Student: The target is DAO, a 2-oxoglutarate-dependent dioxygenase from Brassicaceae, and the binder is a 77-residue minibinder. Here are both sequences.
Target: MADLNEVIPTIDLKGVPDEKLNQQIREASERWGCFKVMNHGVSSSLLSEMKKTVTDLHERPHEVKIRNTDVILASGYKPRSELNPLYESFGLFDVASPQAINIFCDKLEASAEQREIMVKYGKVMDGLAKDLTRMLAKSYELADPDICKEWPSQFRISKYHFNPETVGKNGLIIHTDPGFLTIVHGDDNVGGLEAMLDHSSGTYYPINTSPNTLTVNLGDMAKIWSNGRLCNVKHRVQCKEAKMRITISTFLLIPMDEVVEPPSEFVDVEHPRLYKPISDGELRKIRLSNNMHDGESFQFITLK
Starting binder: MTEKEQADLKIKQYMKDFEFFKGDIKEALKLYQKYVDDNDDDDDDDDDDAELKAKEKLIWKLHQLFNEKTEGVFPLG

Predicted structure:
């Protein structure tokens, strides 16, 4: 059952004809930059097995977890910090690569069963992220809607140390995602994700978890690619309940060195080019150099 | 490629990423210099296991520093 008190839609990926489905995805992505999906084709058993797997991996001894280092895109083990003191995570790049998953699992001493679950989950979630992106591209009637064929994906496997003393505190600060599209596999038992869906008021709206749904966010690269049509939603995590929260986010990324500019279909006399051509890597550099994490970096790339 | 050579490549990649993303690698260079200082008194004699462990310790310190400097601006959950 859809959450009747939510602002964003839950889109049924199997319940409507393709053209209507693509339009629903486009409208939500343009208006909110955020929506939920149901009947997404990821089995409930795989979601549950993956949740158990990552919970167990977070419980590995500290000396095991710190073996997990990686130089790409803040991957590897990220312990709790002063900026986000309730938050710890692992980053894993590239989730469609069984080799990358095997290295990650070896460093964490994962079982053969846990490894198999992670390989299967990686392929399935990378596939879903790309399917959603193709549906979005088709909604604009692009000549080649398979824009993401070679795009990599990254996991963020997150643990929020929520307890009675932390209710009302930040789990994760406000930000926009720098990539193209994110799928959040939320915790069925613990909420806290909020999105800024009304930019004029700056009001945060809760994104409630529902069984067997996934949350989808659009990021900075989607806004650039679409010449400003897609919303790079600002969001955060707040401690609403005194209960540990475990999530897995799948980030679909444009390759770090690929310069992005809108397809010609997005640029005409009524819709002039809004942004300088830029790569994911250069945008992240601007964000870091200016300590900007919630969309302010766009001032450096906006034309005129 | 040996494990030590792989570790050397990872150390070089961290230095490259620090320079690219932050434009300032001074803290990373201090970590590297401390590693060199702590290990230069040793001969290059045949203790491959100790050398690899020292490189892995440096890699973790660079990893931690990179995480602290990039928090809030890379993909978050």
């Amino acid at each position: 059952m859809a959450d009747l008190n939510e602002v964003i839609p839950t889109i049924d990926l199997k319940g409507v004809p393709d053209e209507k489905l693509n339009q629903q995805i486009r409208e939500a992505s343009e208006r909110w930059g955020c929506f939920k999906v149901m009947n997404h084709g990821v089995s409930s058993s795989l979601l549950s097995e993956m949740k158990k797997t990552v919970t167990d991996l977070h419980e590995r001894p500290h000396e095991v977890k710190i073996r997990n280092t990686d130089v790409i895109l803040a991957s590897g083990y990220k312990p709790r910090s002063e900026l986000n003191p309730l938050y710890e995570s692992f980053g894993l790049f590239d989730v469609a690569s069984p080799q990358a998953i095997n290295i990650f699992c070896d460093k964490l001493e994962a079982s053969a069963e846990q490894r198999e679950i992670m390989v299967k989950y990686g392929k399935v979630m990378d596939g879903l992220a790309k399917d959603l992106t193709r549906m979005l591209a088709k909604s604009y009637e692009l000549a080649d809607p398979d824009i993401c064929k070679e795009w990599p994906s990254q996991f963020r496997i997150s643990k929020y140390h929520f307890n009675p003393e932390t209710v009302g505190k930040n789990g994760l600060i406000i930000h926009t995602d720098p990539g193209f599209l994110t799928i959040v596999h939320g915790d069925d038992n613990v909420g806290g994700l909020e999105a800024m869906l009304d930019h004029s008021s700056g009001t945060y709206y809760p994104i409630n978890t529902s069984p067997n749904t996934l949350t989808v966010n659009l990021g900075d690269m989607a806004k650039i690619w679409s010449n400003g049509r897609l919303c790079n939603v600002k969001h955060r995590v707040q401690c609403k309940e005194a209960k540990m929260r475990i999530t897995i986010s799948t980030f679909l990324l444009i390759p770090m060195d690929e310069v992005v500019e809108p397809p010609s279909e997005f640029v005409d006399v009524e819709h002039p080019r809004l942004y300088k051509p830029i790569s994911d890597g250069e945008l992240r550099k601007i964000r870091l150099s200016n300590n900007m994490h919630d969309g302010e970096s766009f001032q450096f790339i906006t034309l005129k | 490629m040996t494990e030590k050579e792989q570790a050397d490549l990872k150390i070089k990649q961290y230095m490259k990423d620090f320079e690219f993303f932050k434009g300032d690698i001074k803290e990373a260079l201090k970590l590297y210099q401390k590693y060199v200082d702590d290990n230069d008194d040793d001969d290059d004699d045949d203790d491959d296991d100790a050398e690899l462990k020292a490189k892995e310790k440096l890699i973790w310190k660079l990893h931690q520093l990179f995480n602290e400097k990039t928090e809030g601006v890379f993909p978050l959950g």
Where does the binder sit?

Tutor: Mostly on two target surfaces. One is the loop from N68 to P79, which offers exposed backbone plus V71, L73 and A74. The other is a helix carrying G281, R284, K285 and L288. Binder helices 1 and 3 cover these, and the binder's C-terminal tail, from E71 on, reaches the surroundings. Every structure and every effect on binding here is computed; none has been tested in the lab.

Student: Trial 1 swaps Q13->M and Y14->N on helix 1. Q13 packs against the target's V71; Y14 does too, and its side chain hydrogen-bonds to the backbone of D70. What happens?

Tutor: The predicted effect is negative, so the running best stays the starting design. The model no longer places the complex confidently, leaving no new contacts to compare. N14 is smaller and lacks the aromatic ring, which may matter, but the two swaps can't be separated.

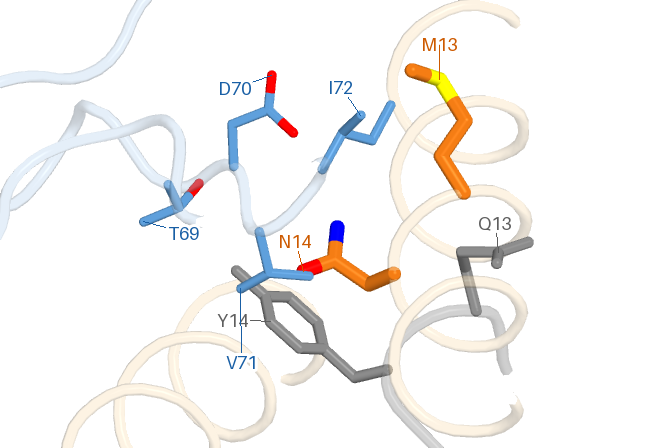
Binder swaps Q13->M and Y14->N near target T69, D70, V71 and I72, with old side chains gray, new ones orange and target residues blue. In every panel, a dashed line is a polar contact in that particular model; a bond that most other predictions lack is treated as absent in the text.

Student: Trial 2 pairs F20->D on helix 1 with F66->Y on helix 3. F20 rests on the target's G281, and F66 on its A74.

Tutor: This one is strongly negative in prediction, and the swaps are dropped. Again the pose is uncertain, so contacts can't explain it. Putting a charge where F20 packed is a plausible cause, though F66->Y came along with it.

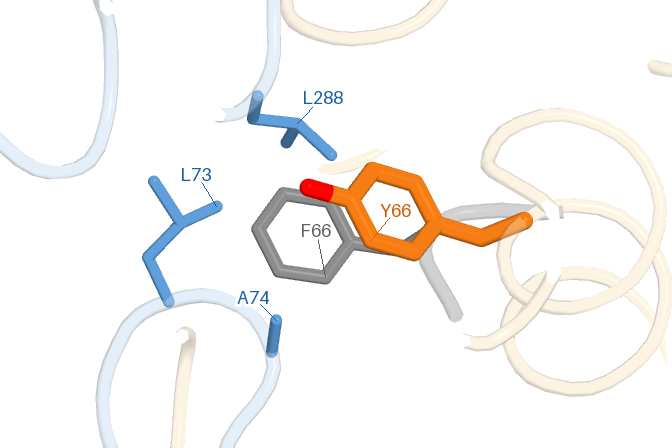
Binder swap F66->Y near target L73, A74 and L288.

Student: Trial 3 has F21->Y and K22->F, neighbors on helix 1. F21 packs on the target's M256, R284 and L288, while K22 only grazes L288.

Tutor: Here the predicted effect is strongly positive, and both swaps enter the running best. Y21 packs on M256, K285 and L288, F22 now packs on L288, and F20's backbone gains a hydrogen bond to K285. A likely contributor is a nonpolar ring replacing a charged chain beside L288, but the pair was tried only together.

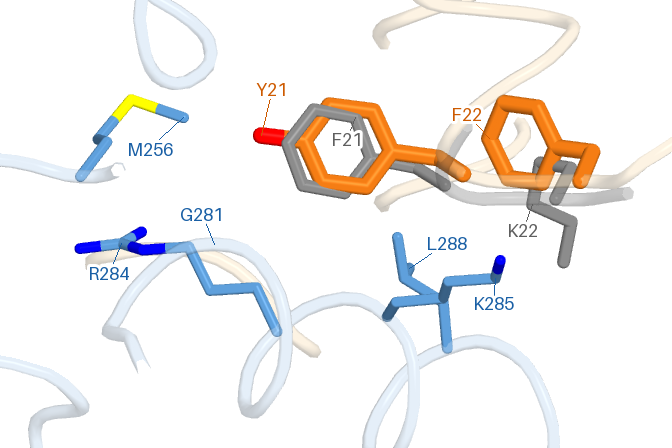
Binder swaps F21->Y and K22->F near target M256, G281, R284, K285 and L288.

Student: Trial 4 combines H63->F on helix 3 with V73->Q in the tail. H63 packs on the target's T69 and G76, and its side chain hydrogen-bonds to the backbone of Y77. V73 packs on R287 and L288, with a backbone hydrogen bond to R287.

Tutor: Strongly negative, by prediction; the running best is unchanged. F63 still packs on T69 and Y77 but has no polar group to hydrogen-bond with. Q73 touches L288 and N291, and the bond to R287 is gone. K10 and Y14 lose hydrogen bonds too, so blame can't be assigned to one swap.

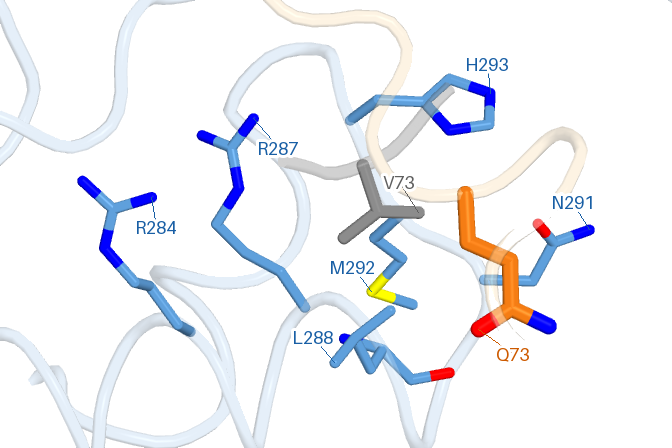
Binder swap V73->Q near target R284, R287, L288, N291, M292 and H293.

Student: Trial 5 is Y14->R with F22->Y. Y14 still packs on V71 and bonds to D70's backbone, and F22 packs on L288.

Tutor: The prediction is again strongly negative, and neither swap is kept. R14 holds the hydrogen bond to D70's backbone but loses the packing on V71, while Y22 still packs on L288. Losing the aromatic contact at 14 may be the cost, though F20's bond to K285 disappears as well.

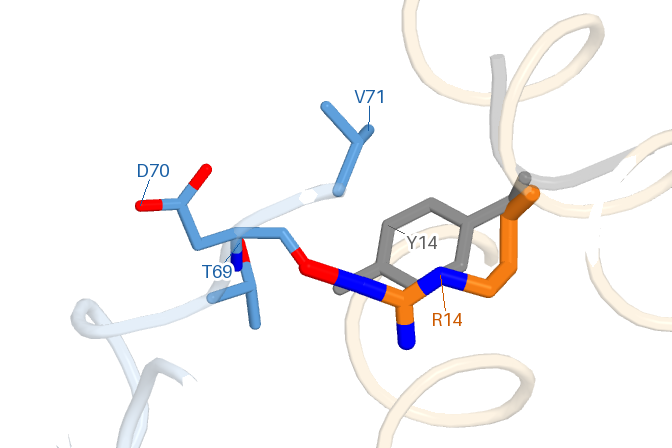
Binder swap Y14->R near target T69, D70 and V71.

Student: Trial 6 takes F22->S and, in the tail, F74->I. F22 packs on L288; F74 packs on the target's L73, A74, R284 and L288.

Tutor: A strongly negative predicted effect, so both are discarded. S22 makes no lasting contact, and I74 keeps only A74. The shared theme is lost nonpolar contact, but the trial can't say which loss weighs more.

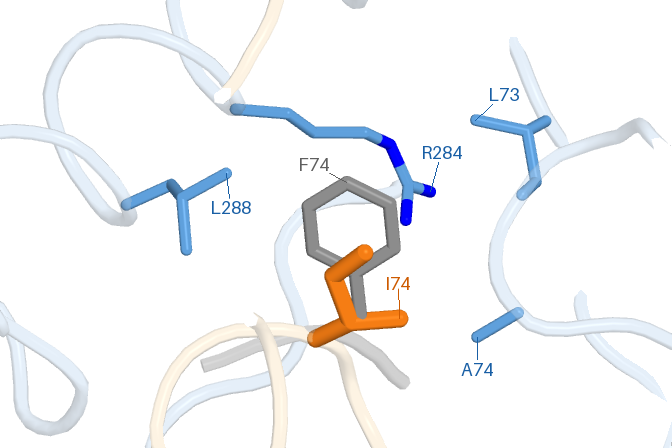
Binder swap F74->I near target L73, A74, R284 and L288.

Student: Trial 7 is a single swap, E71->D, in the tail. E71 hydrogen-bonds to the target's S81 and N84 and packs on L83.

Tutor: The predicted effect is neutral, and E71 stays. D71 keeps S81 and L83, gives up N84, and forms a salt bridge with K78. The retained negative charge probably lets one polar contact stand in for another.

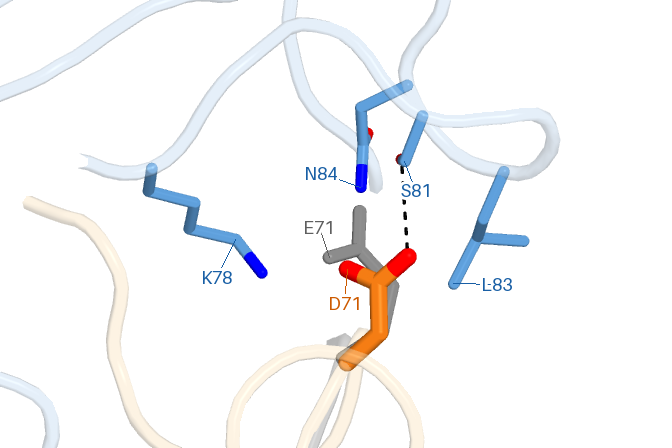
Binder swap E71->D near target K78, S81, L83 and N84.

Student: Trial 8 changes only F66->Q on helix 3. In the running best, F66 packs on A74.

Tutor: That gives a positive predicted effect, and Q66 joins the running best. Q66 itself makes only light contact with D70, V71 and I72. Elsewhere, K10 packs on T69, Y14 on D70 and Y21 on R284, while F20's bond to K285 and F74's contact with A74 are lost. These changes don't clearly explain the gain.

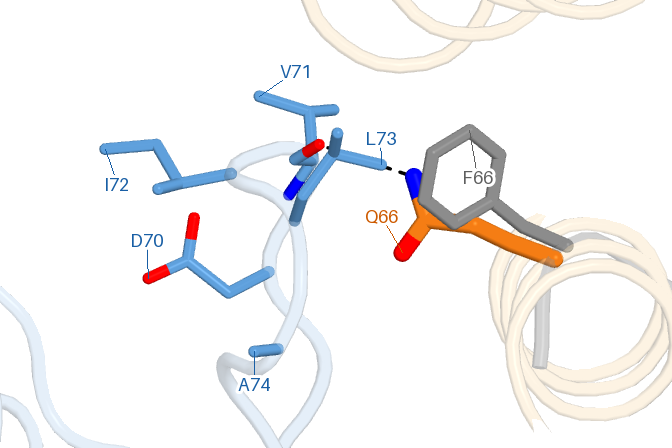
Binder swap F66->Q near target D70, V71, I72, L73 and A74.

Student: Trial 9 is P75->L in the tail. P75 has just a slight contact with the target's D177.

Tutor: No real change is predicted, and P75 remains. L75 packs on H175, but this extra contact apparently adds little.

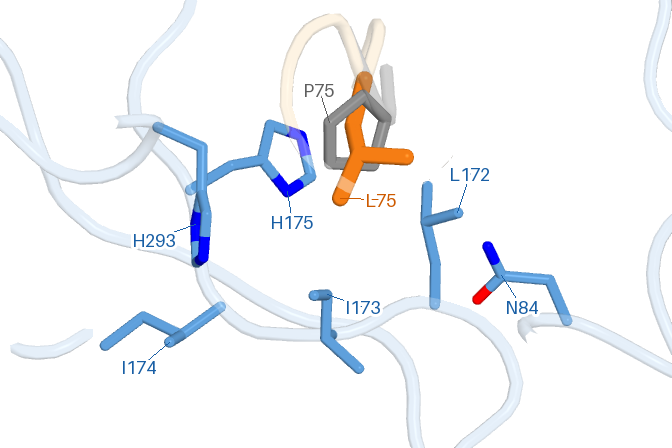
Binder swap P75->L near target N84, L172, I173, I174, H175 and H293.

Student: Trial 10 joins H63->F to F74->L. H63 now packs on T69, D70 and G76, with side-chain hydrogen bonds to the backbones of D70 and Y77. F74 lies only lightly against K78 and P178.

Tutor: The predicted effect is strongly negative, and the running best holds. F63 packs on T69, G76 and Y77 without either hydrogen bond, while L74 gains packing on L288. The lost polar contacts look like the likelier problem, though the swaps came as a pair.

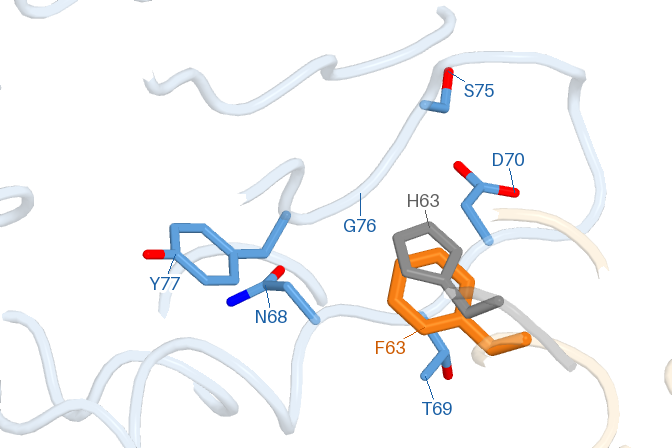
Binder swap H63->F near target N68, T69, D70, S75, G76 and Y77.

Student: Trial 11 uses F74->L again, this time with D17->T on helix 1. D17 lightly touches V71; F74 is as before.

Tutor: Now the prediction is positive, and T17 and L74 are carried forward. L74 packs on L73 and L288, and T17 lightly touches V71 and L73. E71 gains a salt bridge with K78, and L76 gains a backbone hydrogen bond to Y87. Credit is shared, but L74 also appeared in trial 10, which adds to the suspicion about F63 there.

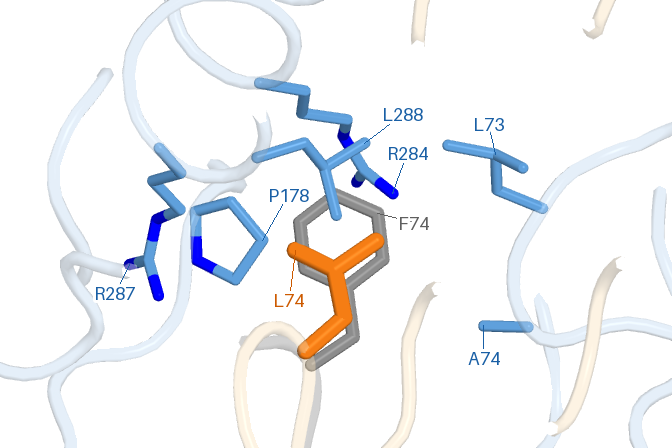
Binder swap F74->L near target L73, A74, P178, R284, R287 and L288.

Student: Trial 12 puts E71->D and P75->L together. E71 has its salt bridge with K78 and a hydrogen bond to N84. P75 now packs on L172, I173 and H175, with a backbone hydrogen bond to H175.

Tutor: The pair comes out neutral in prediction, so neither is adopted. D71 keeps K78 and N84 and adds S81, whereas L75 has no lasting contact. Either the tail tolerates both swaps or small effects cancel.

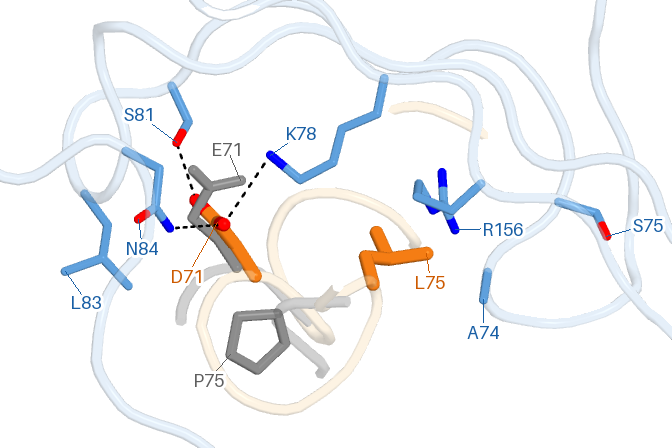
Binder swaps E71->D and P75->L near target A74, S75, K78, S81, L83, N84 and R156.

Student: Trial 13 is L76->G in the tail. L76 packs on P178 and F251, and its backbone bonds to Y87.

Tutor: Predicted binding is about level, and L76 stays. G76 has no side chain to pack, but its backbone bonds to H175 and H235. Y21 and V73 pick up contacts while L74 and P75 lose some, so gains and losses may balance.

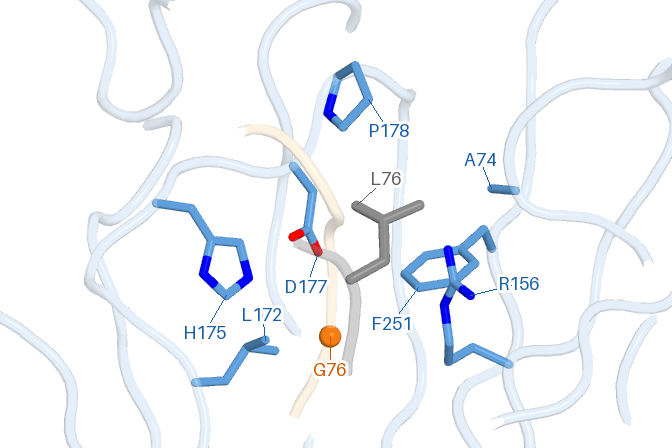
Binder swap L76->G near target A74, R156, L172, H175, D177, P178 and F251.

Student: Trial 14 pairs K10->Q on helix 1 with H63->S. K10 hydrogen-bonds to T69, including its backbone, though it sits near the like-charged K107. H63 keeps its two backbone partners, D70 and Y77.

Tutor: Strongly negative again in the predictions; both are rejected. Q10 only packs on V71, and S63 only on T69, so the hydrogen bonds at both positions vanish. S63 is polar but much smaller than H63, which may put those partners out of reach.

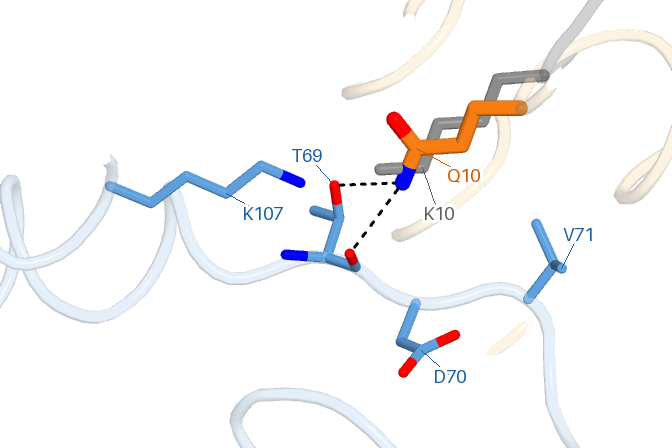
Binder swap K10->Q near target T69, D70, V71 and K107.

Student: Trial 15 sets E51->R on helix 3 beside P75->L. E51 has no lasting target contact; P75 has the contacts from trial 12.

Tutor: The predicted effect is neutral, and the running best stands. R51 also finds no lasting contact, which fits a position away from the interface. L75 moves to A74 and K78, and L76's bond to Y87 is lost.

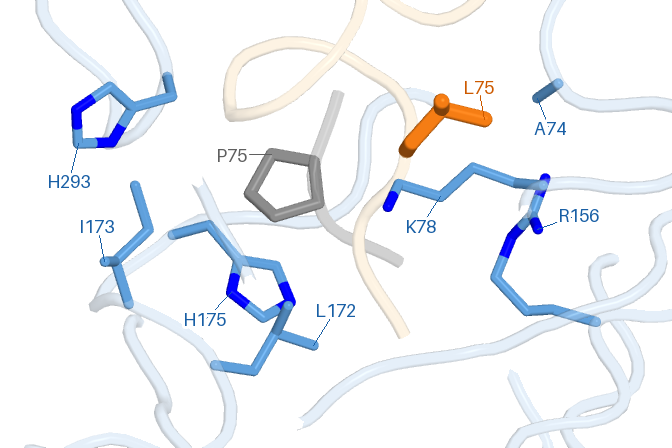
Binder swap P75->L near target A74, K78, R156, L172, I173, H175 and H293.

Student: Trial 16 is Y21->Q with N67->D on helix 3. Y21 packs on L73, G281, R284, K285 and L288. N67 packs on K78, and its side chain hydrogen-bonds to Y77's backbone.

Tutor: A strongly negative effect is predicted, and both swaps are refused. Q21 just brushes L73 and K285, and D67 keeps K78 but not the bond to Y77. Losing the broad aromatic contact at 21 is a likely factor, but N67->D may share the blame.

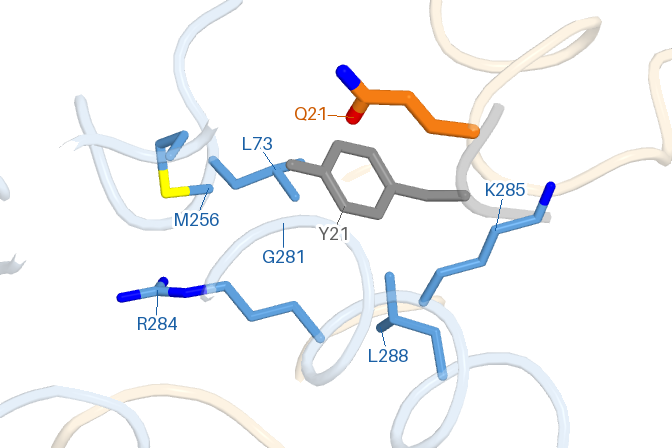
Binder swap Y21->Q near target L73, M256, G281, R284, K285 and L288.

Student: Trial 17 tries P75->L alone on the current running best. P75 packs on L172, I173 and H175 and has its backbone bond to H175.

Tutor: Neutral once more, so P75 is retained. L75 packs on I173 and H175 but loses the backbone bond. The remaining nonpolar contact may offset that loss.

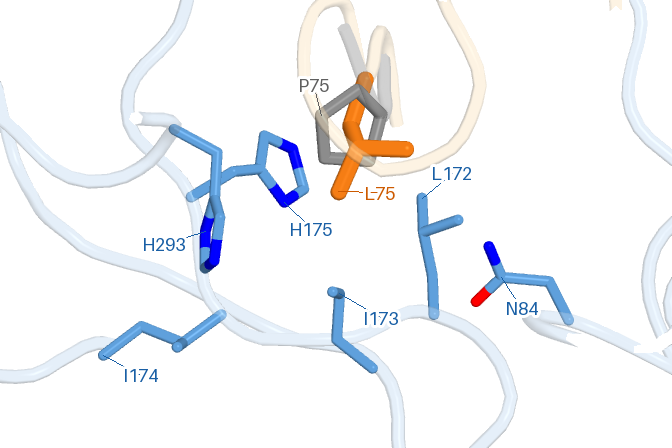
Binder swap P75->L near target L172, I173, I174, H175, N84 and H293.

Student: Which design finishes as the overall best?

Tutor: The one from trial 11, carrying F21->Y, K22->F, F66->Q, D17->T and F74->L. Its predicted effect relative to the start is strongly positive.
Final binder: MTEKEQADLKIKQYMKTFEFYFGDIKEALKLYQKYVDDNDDDDDDDDDDAELKAKEKLIWKLHQLQNEKTEGVLPLG

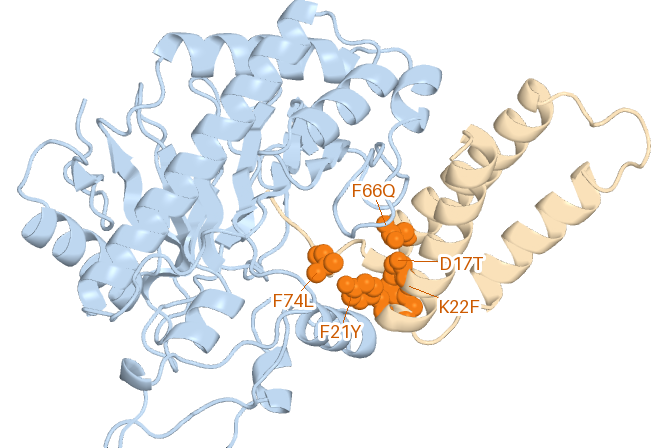
The whole final complex, with the target pale blue, the binder pale orange and the side chains that differ from the start as orange spheres.

Student: So what does this target want from a binder?

Tutor: The predictions favor aromatic side chains on helix 1 facing the target's 281–288 helix: F20, Y21 and F22. Polar or charged replacements at these positions all fell in strongly negative trials, though always in pairs. Y14 seems to need both its ring and its hydrogen bond to D70's backbone, since R14 kept only the bond in a losing pair.

Against the 68–79 loop, the favored side chains can hydrogen-bond to exposed backbone: K10, H63 and N67. H63 has the most consistent case, as F twice and S once each came with a strongly negative result, but never alone. Position 66 is different: Q alone was better than F there.

In the tail, L74 fits the nonpolar patch of L73 and L288, and V73 is best left nonpolar, on the evidence of one paired trial. E71 can become D, and P75 or L76 can change, with little predicted effect. What to avoid is losing the helix 1 rings or the polar groups that meet the loop's backbone.